User: How can a small helical protein grip a surface where greasy side chains lie among lysines and an arginine? The target is lactoylglutathione lyase from Bacteroides.

Target sequence: MLENARFHHIGFAVNDIEKVKPEYVAGGYVVSETVIEPIQKVYVAYACREGFPTVELLQPLDETSPIVKILAKNGPTPYHICYAVDDIDEAMQELRARKFMPLAKPIPGHGLDDALMVFMFKKNVGLVQLAQIKE

Starting 84-residue minibinder: DDEDLFELLERFIERMSSYVLSPDAEPKALKEFFKEVKAEFKEMYRNSGADPEVKEEAEEMLEDFEEYLEDTYIDDDDEEEERR

Folding the sequences together gives this model.
Amino acid sequence: MLENARFHHIGFAVNDIEKVKPEYVAGGYVVSETVIEPIQKVYVAYACREGFPTVELLQPLDETSPIVKILAKNGPTPYHICYAVDDIDEAMQELRARKFMPLAKPIPGHGLDDALMVFMFKKNVGLVQLAQIKE
Amino acid sequence: DDEDLFELLERFIERMSSYVLSPDAEPKALKEFFKEVKAEFKEMYRNSGADPEVKEEAEEMLEDFEEYLEDTYIDDDDEEEERR
Repeated sequence: MLENARFHHIGFAVNDIEKVKPEYVAGGYVVSETVIEPIQKVYVAYACREGFPTVELLQPLDETSPIVKILAKNGPTPYHICYAVDDIDEAMQELRARKFMPLAKPIPGHGLDDALMVFMFKKNVGLVQLAQIKE
Repeated sequence: DDEDLFELLERFIERMSSYVLSPDAEPKALKEFFKEVKAEFKEMYRNSGADPEVKEEAEEMLEDFEEYLEDTYIDDDDEEEERR
């Protein structure tokens, strides 16, 4: 994973993507259309600018979204880092060997053209997301 | 053996993750569910052939994940109400 992993995005929890988009556009980012991730219970949009980290803006879909409590405790905040990997199963095995635990089986991310994604957790490290995006 | 124990752990992690995303998951129900899941995990691994040190590690990992879910999905105010 470390040798073949590439930075993909910073997941950034926000209360309202539409209020945030103009600030990124003013900063020279191209911001995607907002899409629904029903399994993750969020709206997402990707803010991209060459030479800068891609930012995934996440907004709760409803009161059951996993990021509702994160926003209540912290306000808008970075939430996770996502790494692109060629083979998600191999990357998961590498992280398992380091005592990370997958939160679930990989699922497709609609905002990333259905690339398989999974969250991995380890105490003191937090959440790490993997996305299967081949070079 | 050790591999079987971690496969069991991941199944329980997945159950906990799926439950917190359920529409019916409330703070009190979450705590009761986690208590039941932990008890079931301990019962099932008691008969595993894994090394005692590995069993202890697996228990710690489950508890670490439970703590993460509680911090994420259970409000401080809700915790205060339950204690009263």

Reply: It has to cover the nonpolar groups while leaving the charges near water or a partner. All structures and binding effects here are computed, not measured. The binder's first and third helices lie against target M101, L103 and F121, while its acidic residues pair with target R96, K123 and K69. Each round mutates the current lead, initially this design.

User: What happens with E10F, S17L and D75E?

Reply: They come out behind in the prediction. In helix 1, F10 still touches target P102 but cannot keep glutamate's salt bridge to target R96. L17 rests against target L103, giving up serine's hydrogen bond to that backbone. Loop residue 75 loses a marginal contact. The lost polar bonds may be the cost.

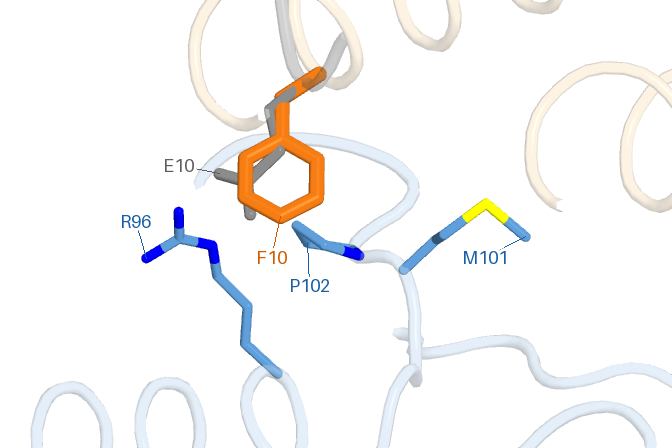
E10F near target R96, M101 and P102, with the old side chain gray, the new one orange and target residues blue. In every panel, a dashed line is a polar contact in that particular model; the text counts only contacts that most of the models share.

User: And L21E, E57A and Y68F?

Reply: These are predicted to diminish binding sharply, and no reliable binding arrangement emerges. L21 sits against target P66, E57 against target K99, and Y68 against target F121 and L127. Adding a charge, shortening a side chain or removing a hydroxyl could each be responsible.

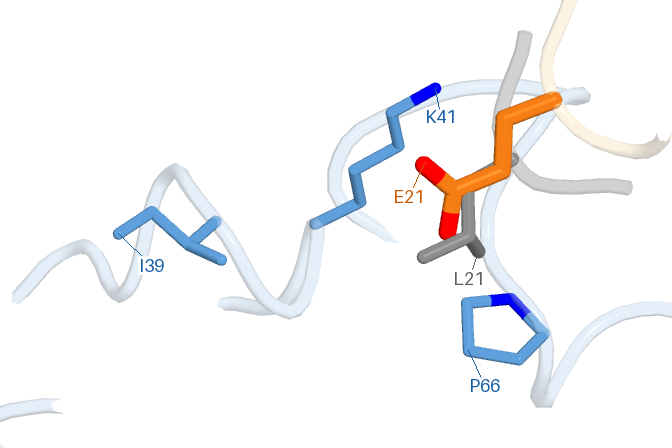
L21E near target I39, K41 and P66.

User: What about F6Y, I13V and S17N?

Reply: The trio is expected to enhance affinity and becomes the current lead. The smaller V13 still meets target M101, and N17 lies against target L103 where serine bonded to the backbone. Position 6 has no lasting contact either way. The contacts don't reveal which mutation helps.

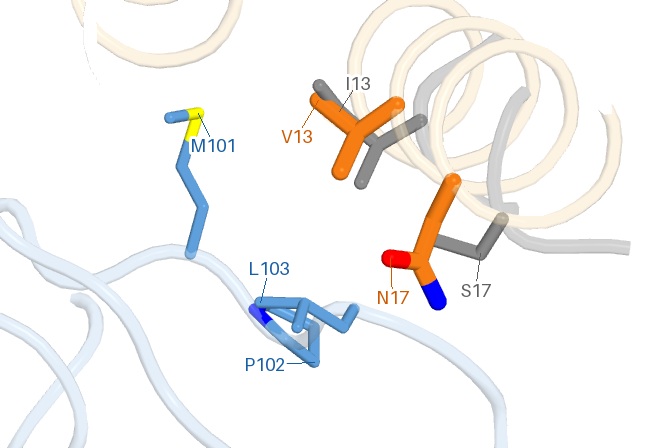
I13V and S17N near target M101, P102 and L103.

User: How do V13S, F65I and E81L fare?

Reply: They fall behind the current lead in the prediction. S13 loses valine's contact with target M101 and only grazes target P102 and L103. I65 keeps phenylalanine's partners, target L103 and F121, and position 81 stays off the interface. Plausibly serine is too small and polar to cover the methionine.

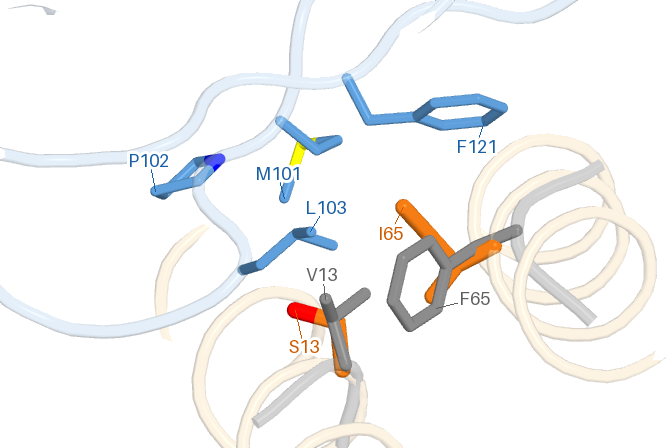
F65I and V13S near target M101, P102, L103 and F121.

User: What do D64V, F65W and T72L do in helix 3?

Reply: Predicted binding drops steeply, leaving no trustworthy pose. In the current lead, D64 touches target K123 and T72 skims target I70 and K73. Valine removes a charge beside a lysine, and tryptophan might crowd target L103 and F121, but neither is tested alone.

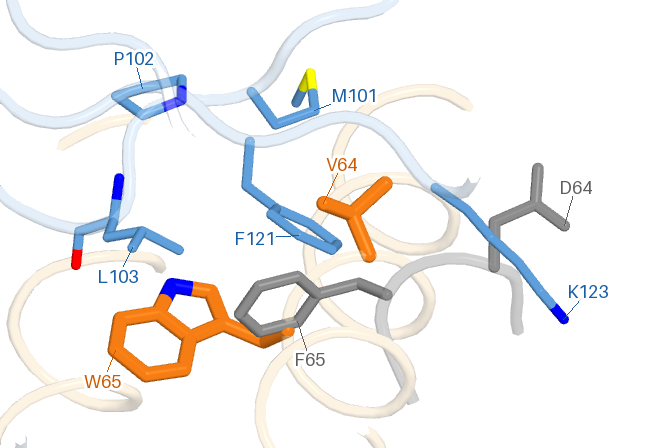
F65W and D64V near target M101, L103, F121 and K123.

User: And E10D, L21F and F65L?

Reply: This set is expected to reduce affinity. The shorter D10 keeps the bridge to target R96 but no longer reaches target P102. F21 retains target P66, while L65 only brushes target L103 and F121. Binder L9 also leaves target M101, so thinner packing may contribute.

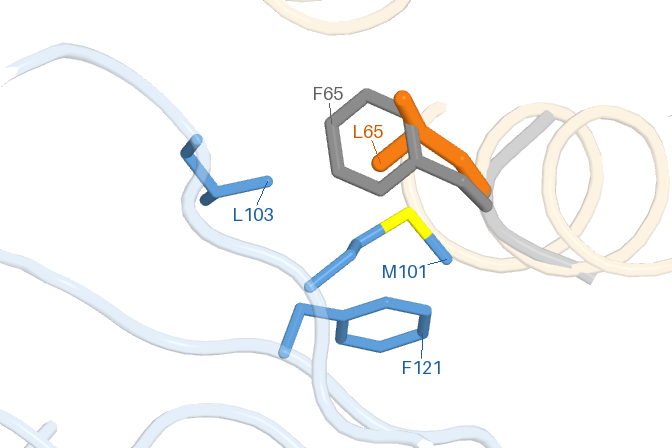
F65L near target M101, L103 and F121.

User: What about E14F, N17M and E57F?

Reply: They come out far behind, with no convincing modelled complex. Polar residues facing target A104, L103 and K99 all become larger and nonpolar. Crowding is possible, as is a penalty for removing binder E57's salt bridge to target K99.

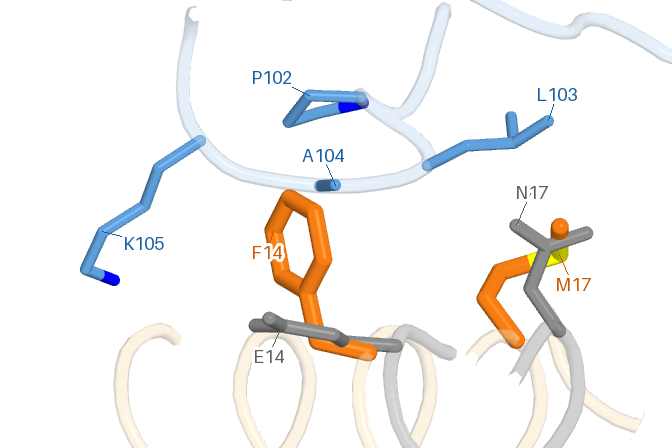
E14F and N17M, laid onto the earlier design's pose, near target P102, L103, A104 and K105.

User: How about E10Q, E14T and E67D?

Reply: A large loss of affinity is predicted. Neutral Q10 gives up the bridge to target R96, and the shorter D67 loses the one to target K123. T14 trades contact with target A104 for a hydrogen bond to target L103's backbone. Binder E3 picks up target R96, apparently without compensating.

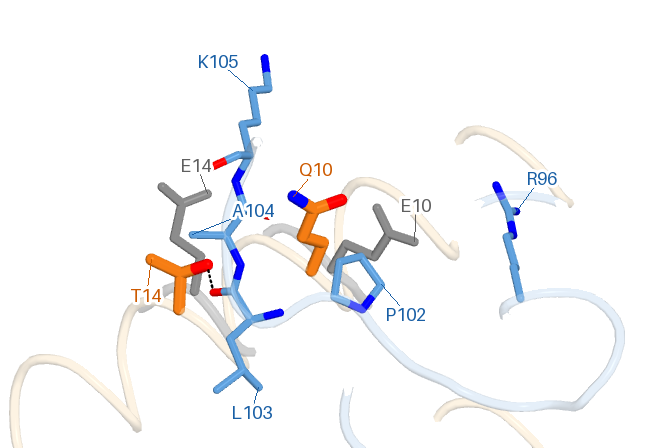
E10Q and E14T near target R96, P102, L103, A104 and K105.

User: And E14Q, N17E and E57D?

Reply: The prediction puts them behind. Q14 leaves target A104 and bonds to target L103's backbone, while E17 loses contact altogether, perhaps because a charge suits that leucine poorly. D57 still pairs with target K99. Binder E10 also shifts away from target R96 and P102.

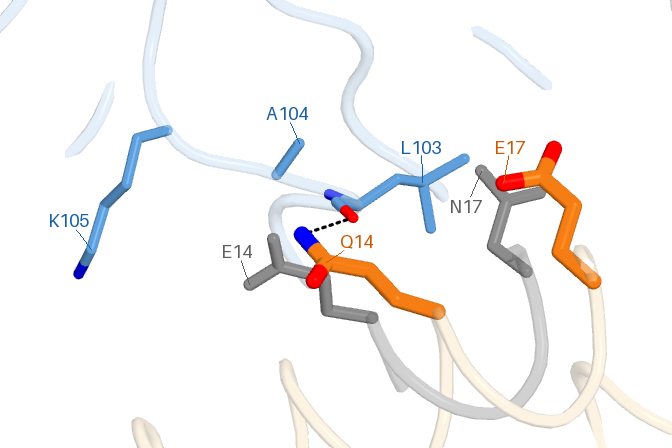
E14Q and N17E near target L103, A104 and K105.

User: What happens with Y45T, E57D and I74L?

Reply: They are predicted to boost binding, making this the current lead. D57 keeps the bridge to target K99 with less packing. Position 45, in helix 2, is away from the target, and loop residue 74 loses a backbone hydrogen bond to target K73. The contacts don't explain the gain, though E57D now looks a less likely culprit in the previous round.

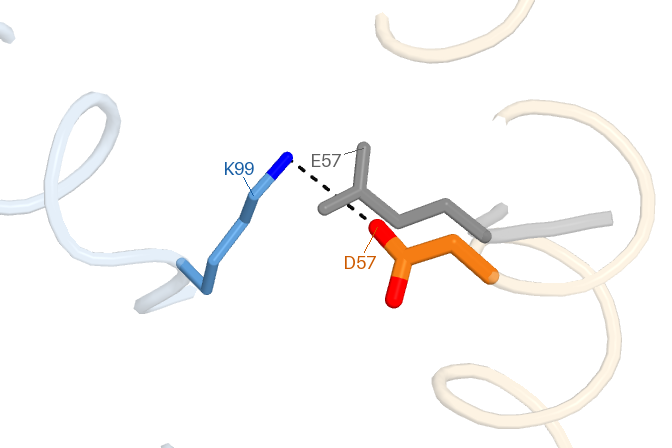
E57D beside target K99.

User: What does F65T do alone?

Reply: Predicted binding is essentially unchanged, so the current lead stays. Threonine only skims target L103 and F121, where the ring packed, while binder V13 gains contact with target L103. The ring seems dispensable here, which cautions against blaming earlier losses on F65I or F65L.

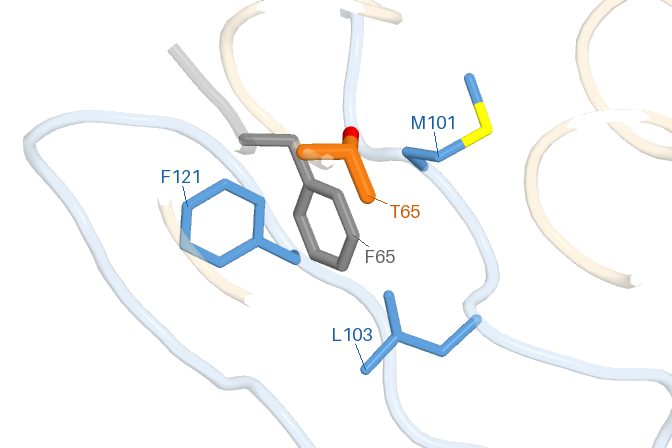
F65T near target M101, L103 and F121.

User: And V20A?

Reply: It comes out level in the prediction and isn't kept. Neither side chain at this helix 1 position makes a sustained target contact.

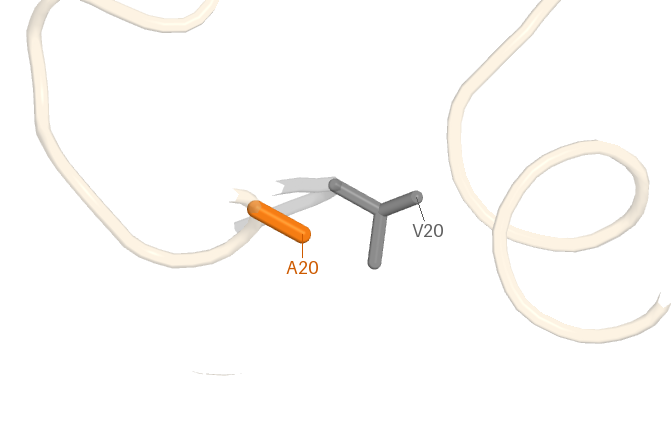
V20A, with no target residue close enough to draw.

User: What about L9P, E10K and A25N?

Reply: Affinity is expected to fall sharply, and the binder finds no dependable pose. Proline removes the leucine touching target M101 and may distort helix 1. Lysine puts a positive charge where glutamate paired with target R96. Loop residue 25 has no steady contact to lose.

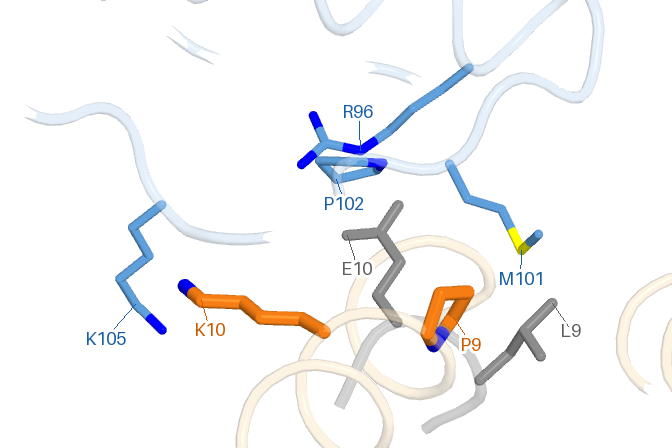
L9P and E10K, laid onto the earlier design's pose, near target R96, M101, P102 and K105.

User: How do E10R, D57E and L74F fare?

Reply: They are predicted to diminish binding. R10 loses target R96 and approaches target K105, a likely repulsion, and binder E14's bridge to that lysine disappears. E57 regains packing on target K99, and F74's backbone bonds to target K73. The charge reversal is a plausible cause, though not isolated.

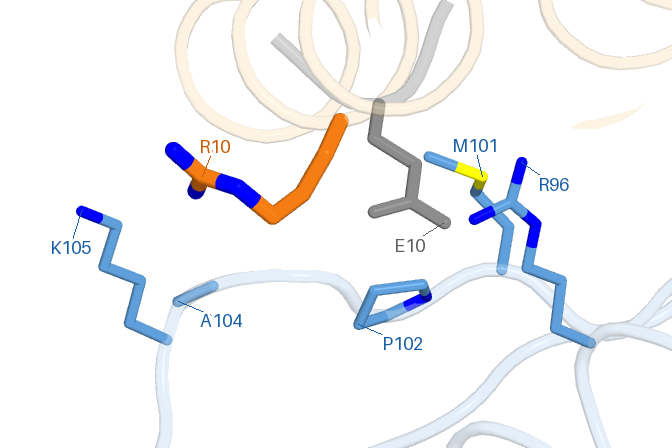
E10R near target R96, M101, P102, A104 and K105.

User: And M61F?

Reply: It comes out far behind in the prediction. Methionine in helix 3 spans target K99 and M101, whereas the ring contacts target M101 and F121. Binder V13 loses target M101, and binder E14 loses target K105. The rigid ring probably disturbs a fit that a flexible chain allows.

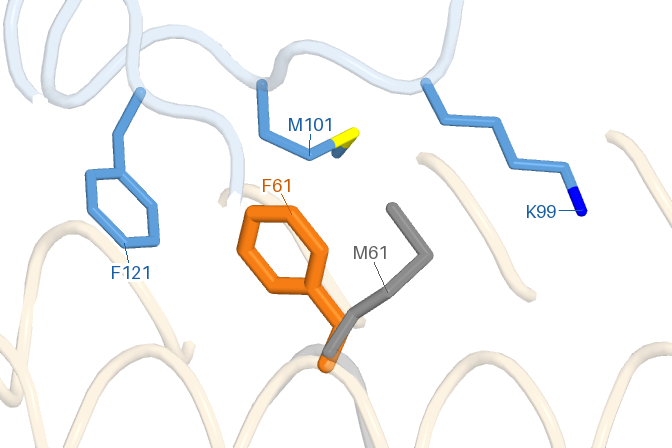
M61F near target K99, M101 and F121.

User: What does E14I do?

Reply: It is expected to enhance affinity and is carried forward as the current lead. Isoleucine keeps the contact with target A104 but gives up the bridge to target K105. A compact nonpolar side chain may suit the alanine better, and an exposed salt bridge often contributes little.

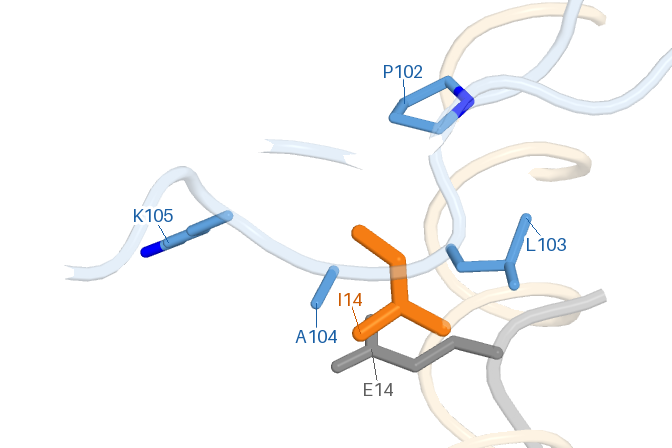
E14I near target P102, L103, A104 and K105.

User: What about E32R, P52E and Y73F?

Reply: Predicted affinity holds steady, and the current lead is retained. Positions 32 and 52 stay clear of the target. F73 rests on target P66 as tyrosine does, suggesting the hydroxyl is unnecessary.

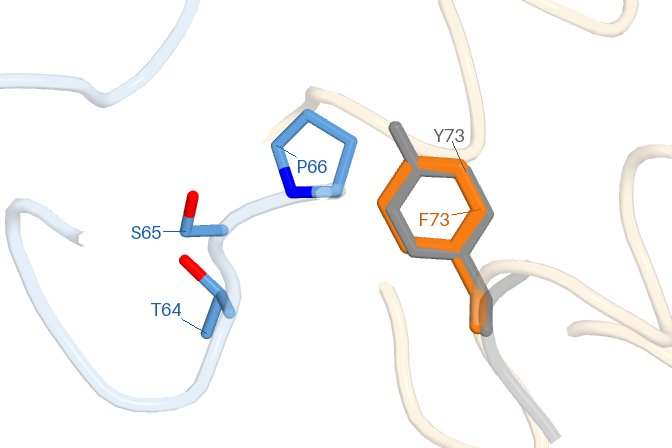
Y73F near target T64, S65 and P66.

User: And M61I, Y68K and L74H?

Reply: These are predicted to diminish binding greatly, with no credible pose. Branched isoleucine replaces the flexible methionine, and lysine replaces the ring against target F121 and L127, so either could disrupt packing. L74's bond to target K69 uses the backbone, making histidine's effect hard to judge.

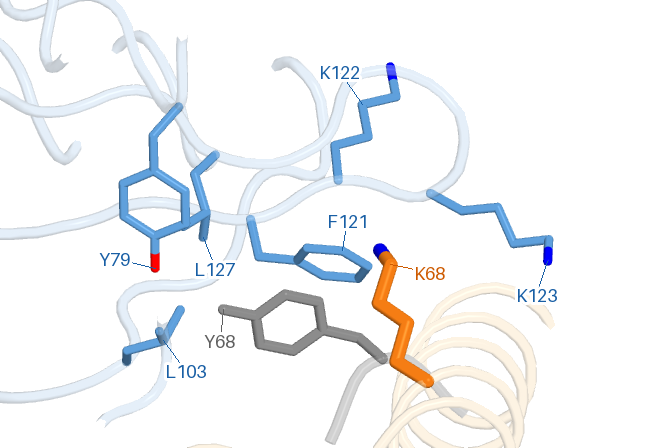
Y68K, laid onto the earlier design's pose, near target Y79, L103, F121, K123 and L127.

User: Which design is best overall, and what does this target want?

Reply: The current lead, with F6Y, I13V, E14I, S17N, Y45T, E57D and I74L, comes out far ahead of the start and has a confidently predicted interface.

Its sequence: DDEDLYELLERFVIRMNSYVLSPDAEPKALKEFFKEVKAEFKEMTRNSGADPEVKEDAEEMLEDFEEYLEDTYLDDDDEEEERR

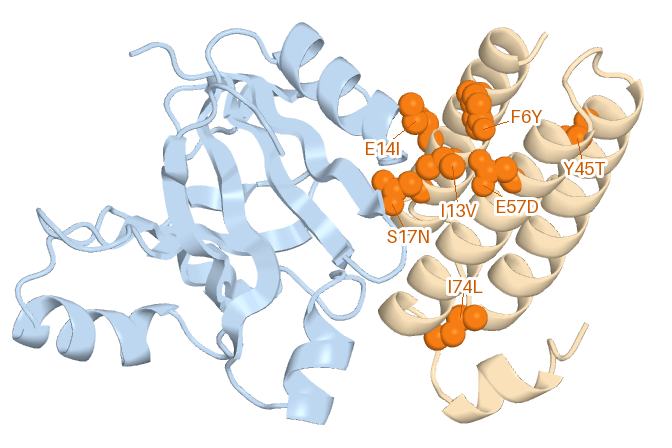
The final complex, with the target pale blue, the binder pale orange and side chains that differ from the start as orange spheres.

The predictions favor nonpolar cover for target M101 from binder L9, V13 and the flexible M61, and isoleucine at 14 against target A104. Binder N17 both touches target L103 and bonds to its backbone in this model. Binder Y68 covers target F121 and L127, and binder L21 holds target K41 through packing and a backbone bond. Binder position 65 tolerates threonine, and 73 tolerates phenylalanine.

Around that core, they favor acids: binder E10 for target R96, D57 for target K99, E67 for target K123, and D76 and E79 for target K69. They argue against phenylalanine at 61 and, less certainly because those mutations come in groups, against a positive or neutral residue at 10, proline at 9, serine at 13, or a charge at 17, 21 or 68.